The target was bacterial thioredoxin.

Target sequence: MSNNITNASDANFKKEVIESNMPVFVDFFASWCGPCKYFANVLNEVAPLYSEKVKFVKVNVDECPEVAAQAGIYSVPTLMFYKNGKIEKSMSGALPKDAFIKEIDKFIQ

Starting antibody Fv, with the heavy and light chains each numbered sequentially: VH: QVQLKESGPGLVAPSQSLSITCTVSGLTFTDIESNWVRQPPGKGLEWLGMIFNNDFKLYNSTLKSRLSISKDNSKSQIFLKMNSLQTIDDARYYCVRPGNIRVPFAYWGQGTLVTVSA VL: QAVVTQESALTTSPGETVTLTCRSSTGDDITEDDANWVQEKPDHLFTGLIGATSYRNPGVPARFSGSLIGDKAALTITGAQTEDEAIYFCALWQGDHYVFGGGTKLTVL

The two are predicted to dock like this:
């Protein structure tokens, strides 16, 4: 249980995110995106704190073009909060650790 | 195409504050990120900071205590404020925005010259 | 503080191929397409050429290309033209900020 972050694909996004029984946080990123690398570190620090409450998923927009297109991704990073297969909240940009924790806490209430 | 125009005070007295406005126009205003960059006379470029769509900001660490970036999406404007100016802050100041998401420094304004003098 | 290093000056002739380089002082590989190239022409005219190491900004002439060569990012101008005389800056992401190189003055004689 050291890492509860799943890398999604076009093939498994529906199963991992849409059909999840848990609240799901999705980080849409690209390998060429500096701010995405900043947020990846935040995500790595925060995800273990919520291992039984939130499912954390990463989507590489270059490797998952179908999912990225369906989600309407036009910037990276894009942060999406799914509950019951639906987007509850979406935001464009990175977050620092404290702000991300605040968002996760609101999301799981 | 995205067009950017910086508007600033020109001359600033030492120890005073700088405020610059970047007005964005073009075929499509995409509320993504915006960067501020400066170029001292005869020198290279120095990144000052950025603001994301969600209002999160990152700053050049050596300048962070003196910088504030903000935006007003309804006016398509991005703002830079810098406090406690000294002559080392003489530069042309630019706002910079992406075109395609892969090119963060695609579009530059013409810049606004700021001179710090008594 | 990371330093981004570029050649200070290079000279080429019309029709020649010239390569400008960019590297980080931290020694980390410039991989995963995170190098950015900017051109400065007289009277402070800045244009973004390349992002994500090799992605050419629309409207940039095809003679400009970006790549990785070892631990360096490279901007190659294949068939340089007199109008390519300019200063070229690279920018790299360094954890939580961008750092610009000192710029390469390209002379085309």
């Amino acid at each position: 249980m050291s890492n509860n972050i799943t890398n999604a694909s076009d093939a498994n996004f529906k199963k991992e995110v849409i059909e999840s029984n848990m609240p799901v946080f999705v980080d849409f990123f690209a390998s060429w995106c500096g701010p995405c690398k900043y947020f990846a570190n935040v995500l790595n620090e925060v995800a273990p704190l919520y291992s039984e409450k939130v499912k954390f998923v990463k989507v590489n927009v270059d490797e998952c073009p179908e999912v990225a297109a369906q989600a309407g991704i036009y910037s990276v990073p894009t942060l999406m909060f799914y509950k019951n297969g639906k987007i509850e909240k979406s935001m464009s940009g990175a977050l620092p650790k404290d702000a991300f924790i605040k968002e996760i806490d609101k999301f799981i209430q | 195409q995205v067009q950017l125009k910086e508007s600033g005070p020109g001359l600033v007295a030492p120890s005073q504050s700088l405020s610059i406005t970047c007005t964005v126009s073009g075929l499509t205003f995409t509320d993504i990120e915006s960067n501020w960059v400066r170029q001292p006379p005869g020198k290279g470029l120095e990144w000052l900071g950025m603001i994301f769509n969600n209002d999160f900001k990152l700053y050049n660490s050596t300048l962070k205590s003196r910088l504030s970036i903000s935006k007003d999406n309804s006016k398509s404007q991005i703002f830079l404020k810098m406090n406690s100016l000294q002559t080392i802050d003489d530069a042309r100041y630019y706002c910079v925005r992406p075109g395609n998401i892969r090119v963060p420094f695609a579009y530059w304004g013409q810049g606004t010259l700021v001179t710090v003098s008594a | 503080q990371a330093v981004v290093t570029q050649e200070s000056a290079l000279t080429t002739s019309p029709g020649e191929t010239v390569t400008l380089t960019c590297r980080s002082s931290t020694g980390d590989d410039i991989t995963e397409d995170d190098a950015n190239w900017v051109q400065e022409k007289p009277d402070h005219l800045f244009t973004g050429l390349i992002g994500a190491t090799s992605y050419r900004n629309p409207g940039v002439p095809a003679r400009f290309s970006g790549s990785l060569i070892g631990d360096k990012a490279a901007l190659t101008i294949t068939g340089a033209q007199t109008e390519d005389e300019a200063i070229y800056f690279c920018a790299l992401w360094q954890g939580d900020h961008y750092v610009f190189g000192g710029g390469t003055k390209l002379t085309v004689l």

All structures and effects on binding were computed from a model's assessment of the interface, and none was measured.

In trial 1, the light E32D variant was predicted to bind about as well as the starting design. In CDR-L1, the glutamate had only grazed target S31, W32 and K37, while the shorter aspartate settled against K37. The charge was conserved and the closer contact brought no clear benefit, so the mutation was not kept.

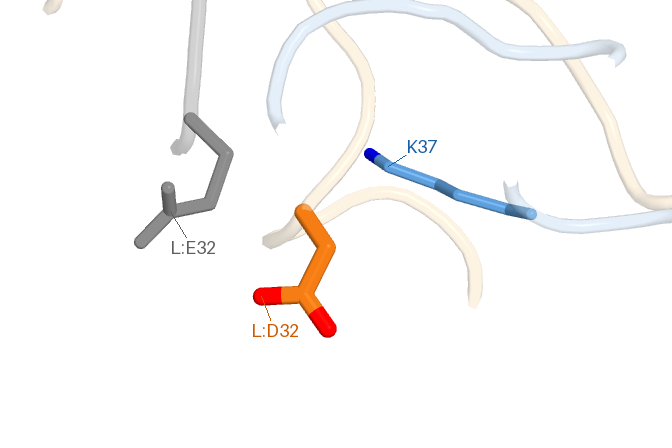
Light E32D beside target K37, with the old binder laid onto the new pose, the old side chain in gray, the new one in orange and the target in blue. In every panel, a dashed line is a polar contact in that particular model; a bond that most other predictions lack is treated as absent in the text.

Where heavy L58V was made, in trial 2, predicted affinity fell steeply. The CDR-H2 leucine had rested against target Y38, and with valine the antibody could not be placed reliably on the target. Valine is shorter and may have failed to reach the tyrosine ring, though no dependable structure supported that inference. Leucine was retained.

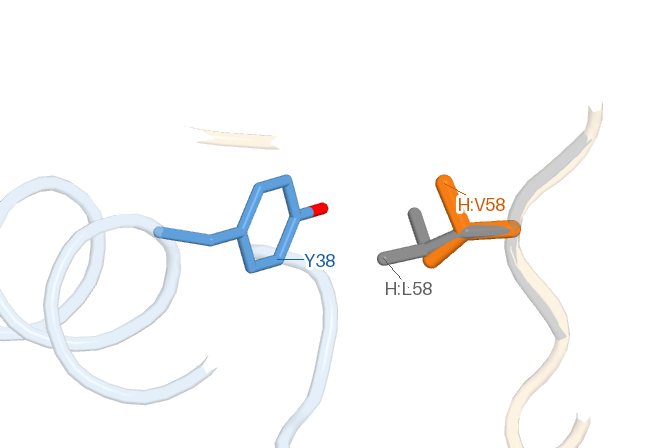
Heavy L58V beside target Y38, with the variant laid onto the earlier design's pose.

The prediction for heavy F52R, in trial 3, was in short much worse. The CDR-H2 phenylalanine had covered target P35, G93 and A94. Arginine kept only P35 of these and hydrogen-bonded to the target V76 backbone. Nearby, heavy N53 left target S92, and heavy N54 lost its hydrogen bond to target G93 and exchanged its backbone pairing with S92 for a side-chain bond. A flexible, charged residue apparently suited this nonpolar patch poorly, and it was discarded.

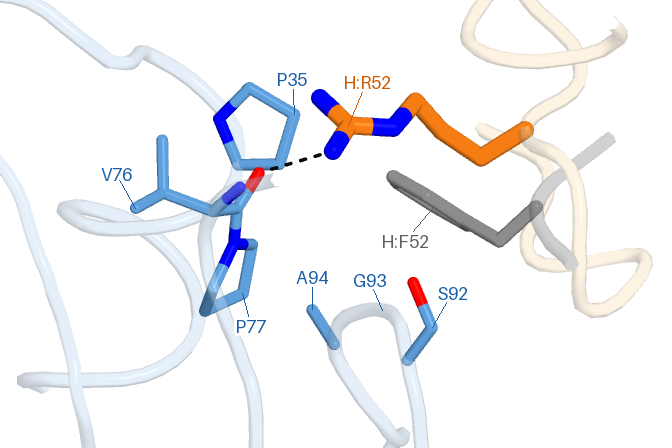
Heavy F52R with target P35, V76, P77, S92, G93 and A94.

Trial 4 evaluated heavy N54Y, which was modelled as a far looser binder than the starting design. This CDR-H2 asparagine had paired backbone to backbone with target S92 and hydrogen-bonded to the main chain of G93 and A94. The variant gave no trustworthy binding geometry and was dropped. A bulky ring probably could not reproduce the close polar fit of the small amide.

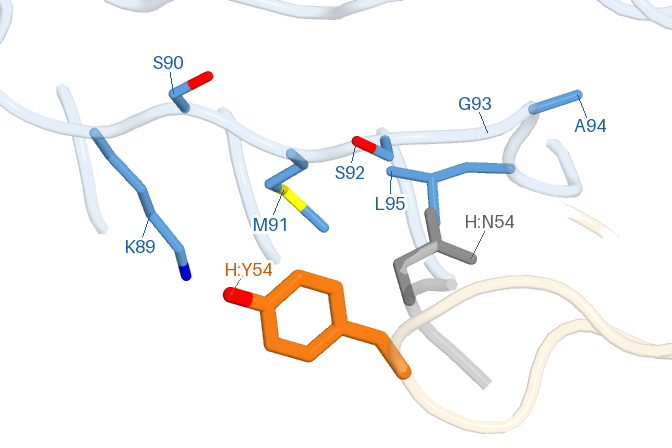
Heavy N54Y with the target segment from K89 to L95.

Following heavy N53P, in trial 5, the antibody was expected to bind more tightly. Proline lay against target S92 as asparagine had, and the adjacent heavy N54 gained contact with target M91. Because proline restricts the backbone, it may have held CDR-H2 in a shape that matched this target strand. The variant became the best design so far.

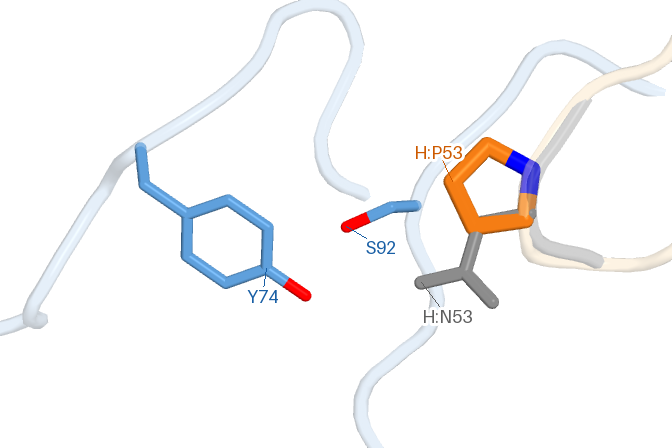
Heavy N53P with target Y74 and S92.

Trial 6 assessed light W93Y, and the computed verdict was a large loss. The CDR-L3 tryptophan had lain over target G34 and P35 and hydrogen-bonded to the G34 backbone. Tyrosine preserved the packing but not the bond, suggesting that the indole NH, and perhaps the larger ring, supplied something that aromatic character alone did not. Tryptophan stayed.

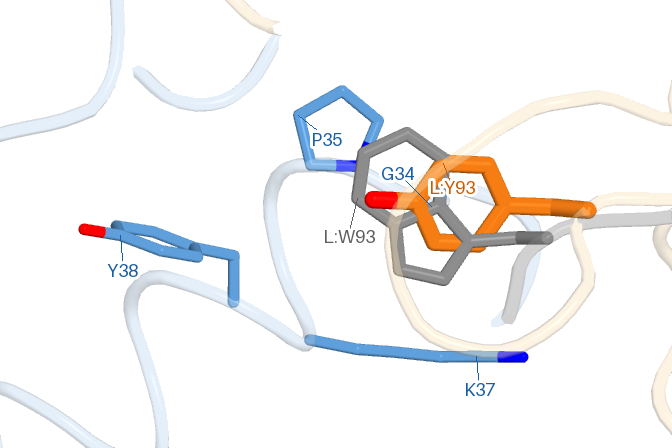
Light W93Y with target G34, P35, K37 and Y38.

In trial 7, the heavy F56T variant was predicted to bind about as well as the best design so far. The CDR-H2 phenylalanine had spanned target Y38, A94, L95 and P96. Threonine touched only A94 but added a hydrogen bond to its backbone, which may have offset the lost nonpolar contact. The mutation was not carried forward.

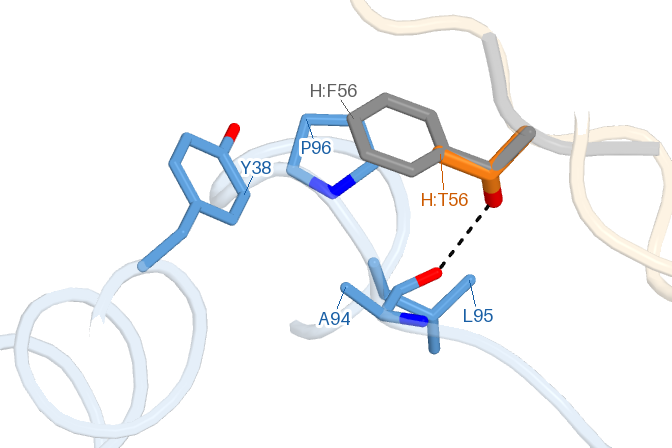
Heavy F56T with target Y38, A94, L95 and P96.

With heavy R102Y, in trial 8, modelled affinity was essentially preserved. The CDR-H3 arginine had leaned on target W32 and formed a salt bridge with D62. Tyrosine also met W32 and offered D62 a hydrogen bond, while heavy I101 gained contact with target Y74. The exchange appeared roughly even, and arginine was retained.

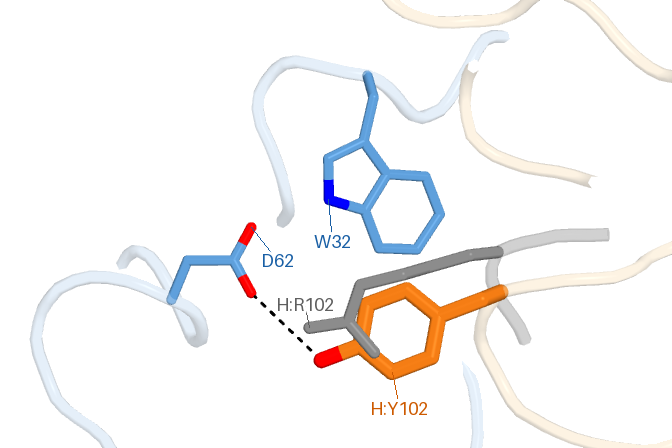
Heavy R102Y with target W32 and D62.

Heavy F52I, in trial 9, could be summed up as far worse in predicted binding. Isoleucine contacted target P35 and G93, as phenylalanine did in the best design so far, and also reached A94. However, heavy N54 lost its contact with target M91 and its backbone pairing with S92, and light W93 shifted from target P35 to K37. Hydrophobicity alone seemed insufficient, perhaps because a branched side chain seated its neighbours differently from a flat ring. The mutation was rejected.

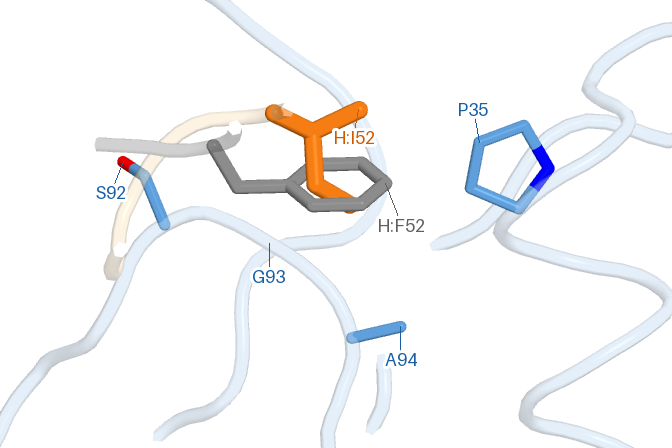
Heavy F52I with target P35, S92, G93 and A94.

Trial 10 examined light G95W, which yielded a binder computed to be about as tight as the best design so far. The CDR-L3 glycine had been at the fringe of target Y38, and tryptophan likewise only brushed it. The added bulk seemed to find no useful surface, and it was not kept.

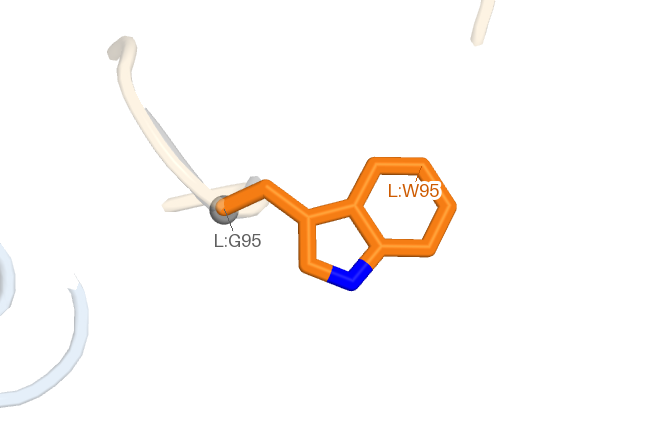
Light G95W, with no target residue close enough to be drawn.

After heavy F52T, in trial 11, the antibody was expected to bind far less tightly. Threonine gave up the ring's packing against target P35 and G93 and made only glancing contact with S92 and G93. The small, polar side chain probably left this patch underfilled, so phenylalanine again remained.

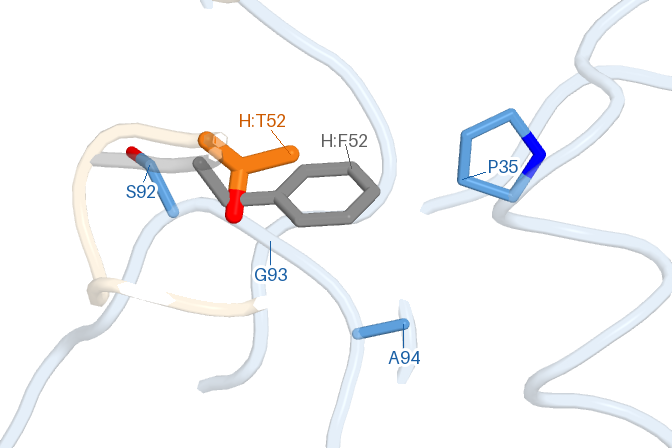
Heavy F52T with target P35, S92, G93 and A94.

Trial 12 tested heavy I32H, and the predicted verdict was a gain. The CDR-H1 isoleucine had rested on target Y74, whereas histidine only skimmed Y74 and S75. The neighbouring heavy D31, however, gained a backbone hydrogen bond to target S75. The benefit may therefore have come from a repositioned loop more than from histidine's own contacts. This variant, which also carried heavy N53P, became the best design so far.

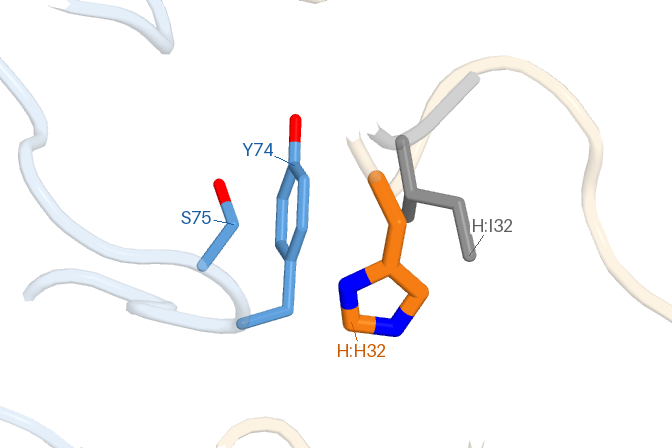
Heavy I32H with target Y74 and S75.

In trial 13, the heavy L58F variant was modelled as binding about as well as that new design. Phenylalanine kept the contact with target Y38 and extended to P35. Heavy H32 also packed against target Y74 and hydrogen-bonded to its backbone, and heavy F52 reached target P77. These additions did not explain the unchanged outcome, and the mutation was not kept. Taken with the valine result, this suggested that the position needed about the reach of leucine and gained little from more.

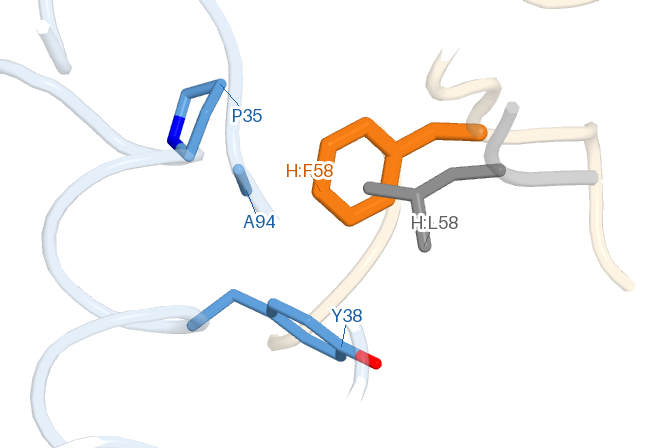
Heavy L58F with target P35, Y38 and A94.

When heavy R102Y was made again in trial 14, now alongside heavy H32, predicted affinity held roughly steady. Tyrosine stayed against target W32, but this time no hydrogen bond replaced the salt bridge to D62. That pointed to the W32 contact as possibly the more relevant role, with the charge pair dispensable. Arginine was left in place.

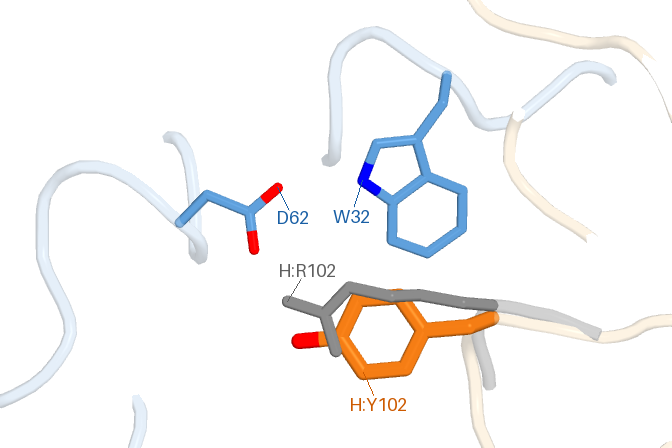
Heavy R102Y shown with target W32 and D62.

In a word, the prediction for light D34E in trial 15 was neutral. The CDR-L1 aspartate had touched target W32 and formed a salt bridge with K37. The longer glutamate kept the bridge and lay against K37 instead of W32, while heavy D31 lost its backbone hydrogen bond to target S75. The conserved charge pair may have cushioned the change, but the contacts did not show why losing that bond carried no evident cost. Aspartate stayed.

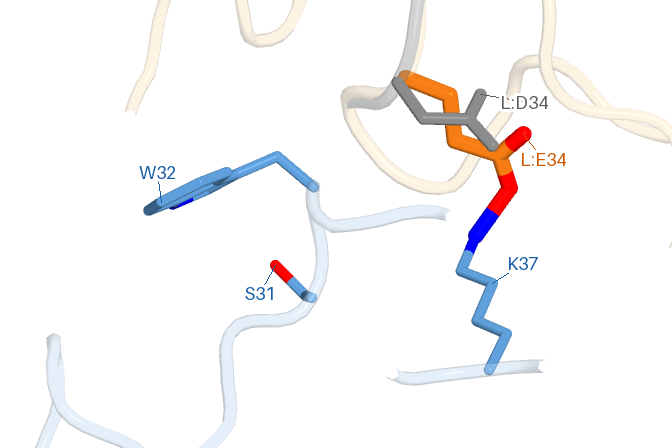
Light D34E with target S31, W32 and K37.

Trial 16 re-evaluated light E32D, and the resulting binder was predicted to be about as tight as the best design so far. The glutamate had no stable target contact in this background, whereas aspartate met target K37 and formed a salt bridge with it. Light D34 already paired with that lysine, so another acid may have added little. The mutation was not adopted.

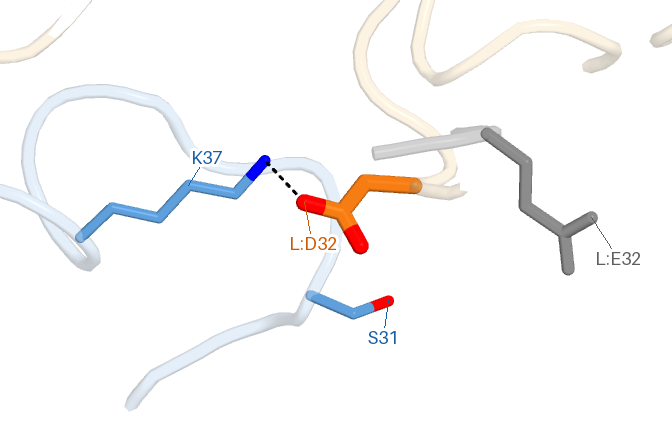
Light E32D with target S31 and K37.

The best design overall was that of trial 12, carrying heavy I32H/N53P. It was predicted to bind far better than the starting design, and its interface was modelled with confidence.

Final sequence: VH: QVQLKESGPGLVAPSQSLSITCTVSGLTFTDHESNWVRQPPGKGLEWLGMIFPNDFKLYNSTLKSRLSISKDNSKSQIFLKMNSLQTIDDARYYCVRPGNIRVPFAYWGQGTLVTVSA VL: QAVVTQESALTTSPGETVTLTCRSSTGDDITEDDANWVQEKPDHLFTGLIGATSYRNPGVPARFSGSLIGDKAALTITGAQTEDEAIYFCALWQGDHYVFGGGTKLTVL

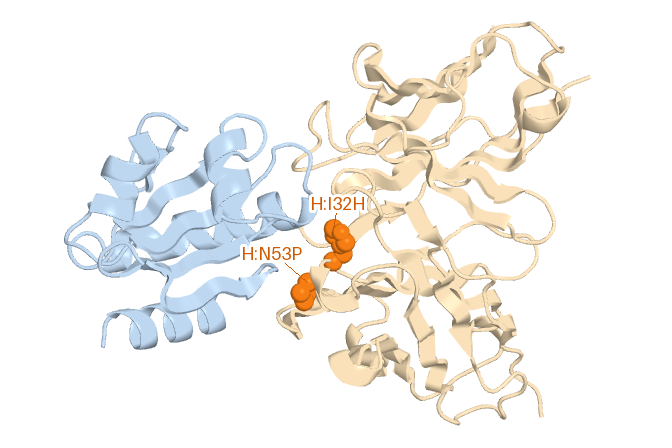
The whole final complex, with the target in pale blue, the binder in pale orange and the side chains of heavy I32H/N53P as orange spheres.

Overall, the predictions favored a binder that fitted CDR-H2 closely against target P35 and the stretch from M91 to A94. They preferred phenylalanine at heavy 52, proline at heavy 53 and a small hydrogen-bonding asparagine at heavy 54, with a nonpolar residue at heavy 58 long enough to reach target Y38, either leucine or phenylalanine. They also favored tryptophan at light 93, bonded to the target G34 backbone, and histidine at heavy 32, near target Y74 and S75. Both gains coincided with new contacts made by an adjacent residue, suggesting that loop shape mattered alongside direct packing.

CDR-H3 and CDR-L1 surrounded target W32 and supplied salt bridges to D62 and K37. The predictions there tolerated arginine or tyrosine at heavy 102 and either acid at light 32 and 34. Elsewhere, threonine at heavy 56 and tryptophan at light 95 were accepted without benefit. The changes to avoid, by these predictions, were replacing the heavy 52 ring with a charged, branched or small side chain, putting a bulky ring at heavy 54, shortening heavy 58 and giving up the indole at light 93.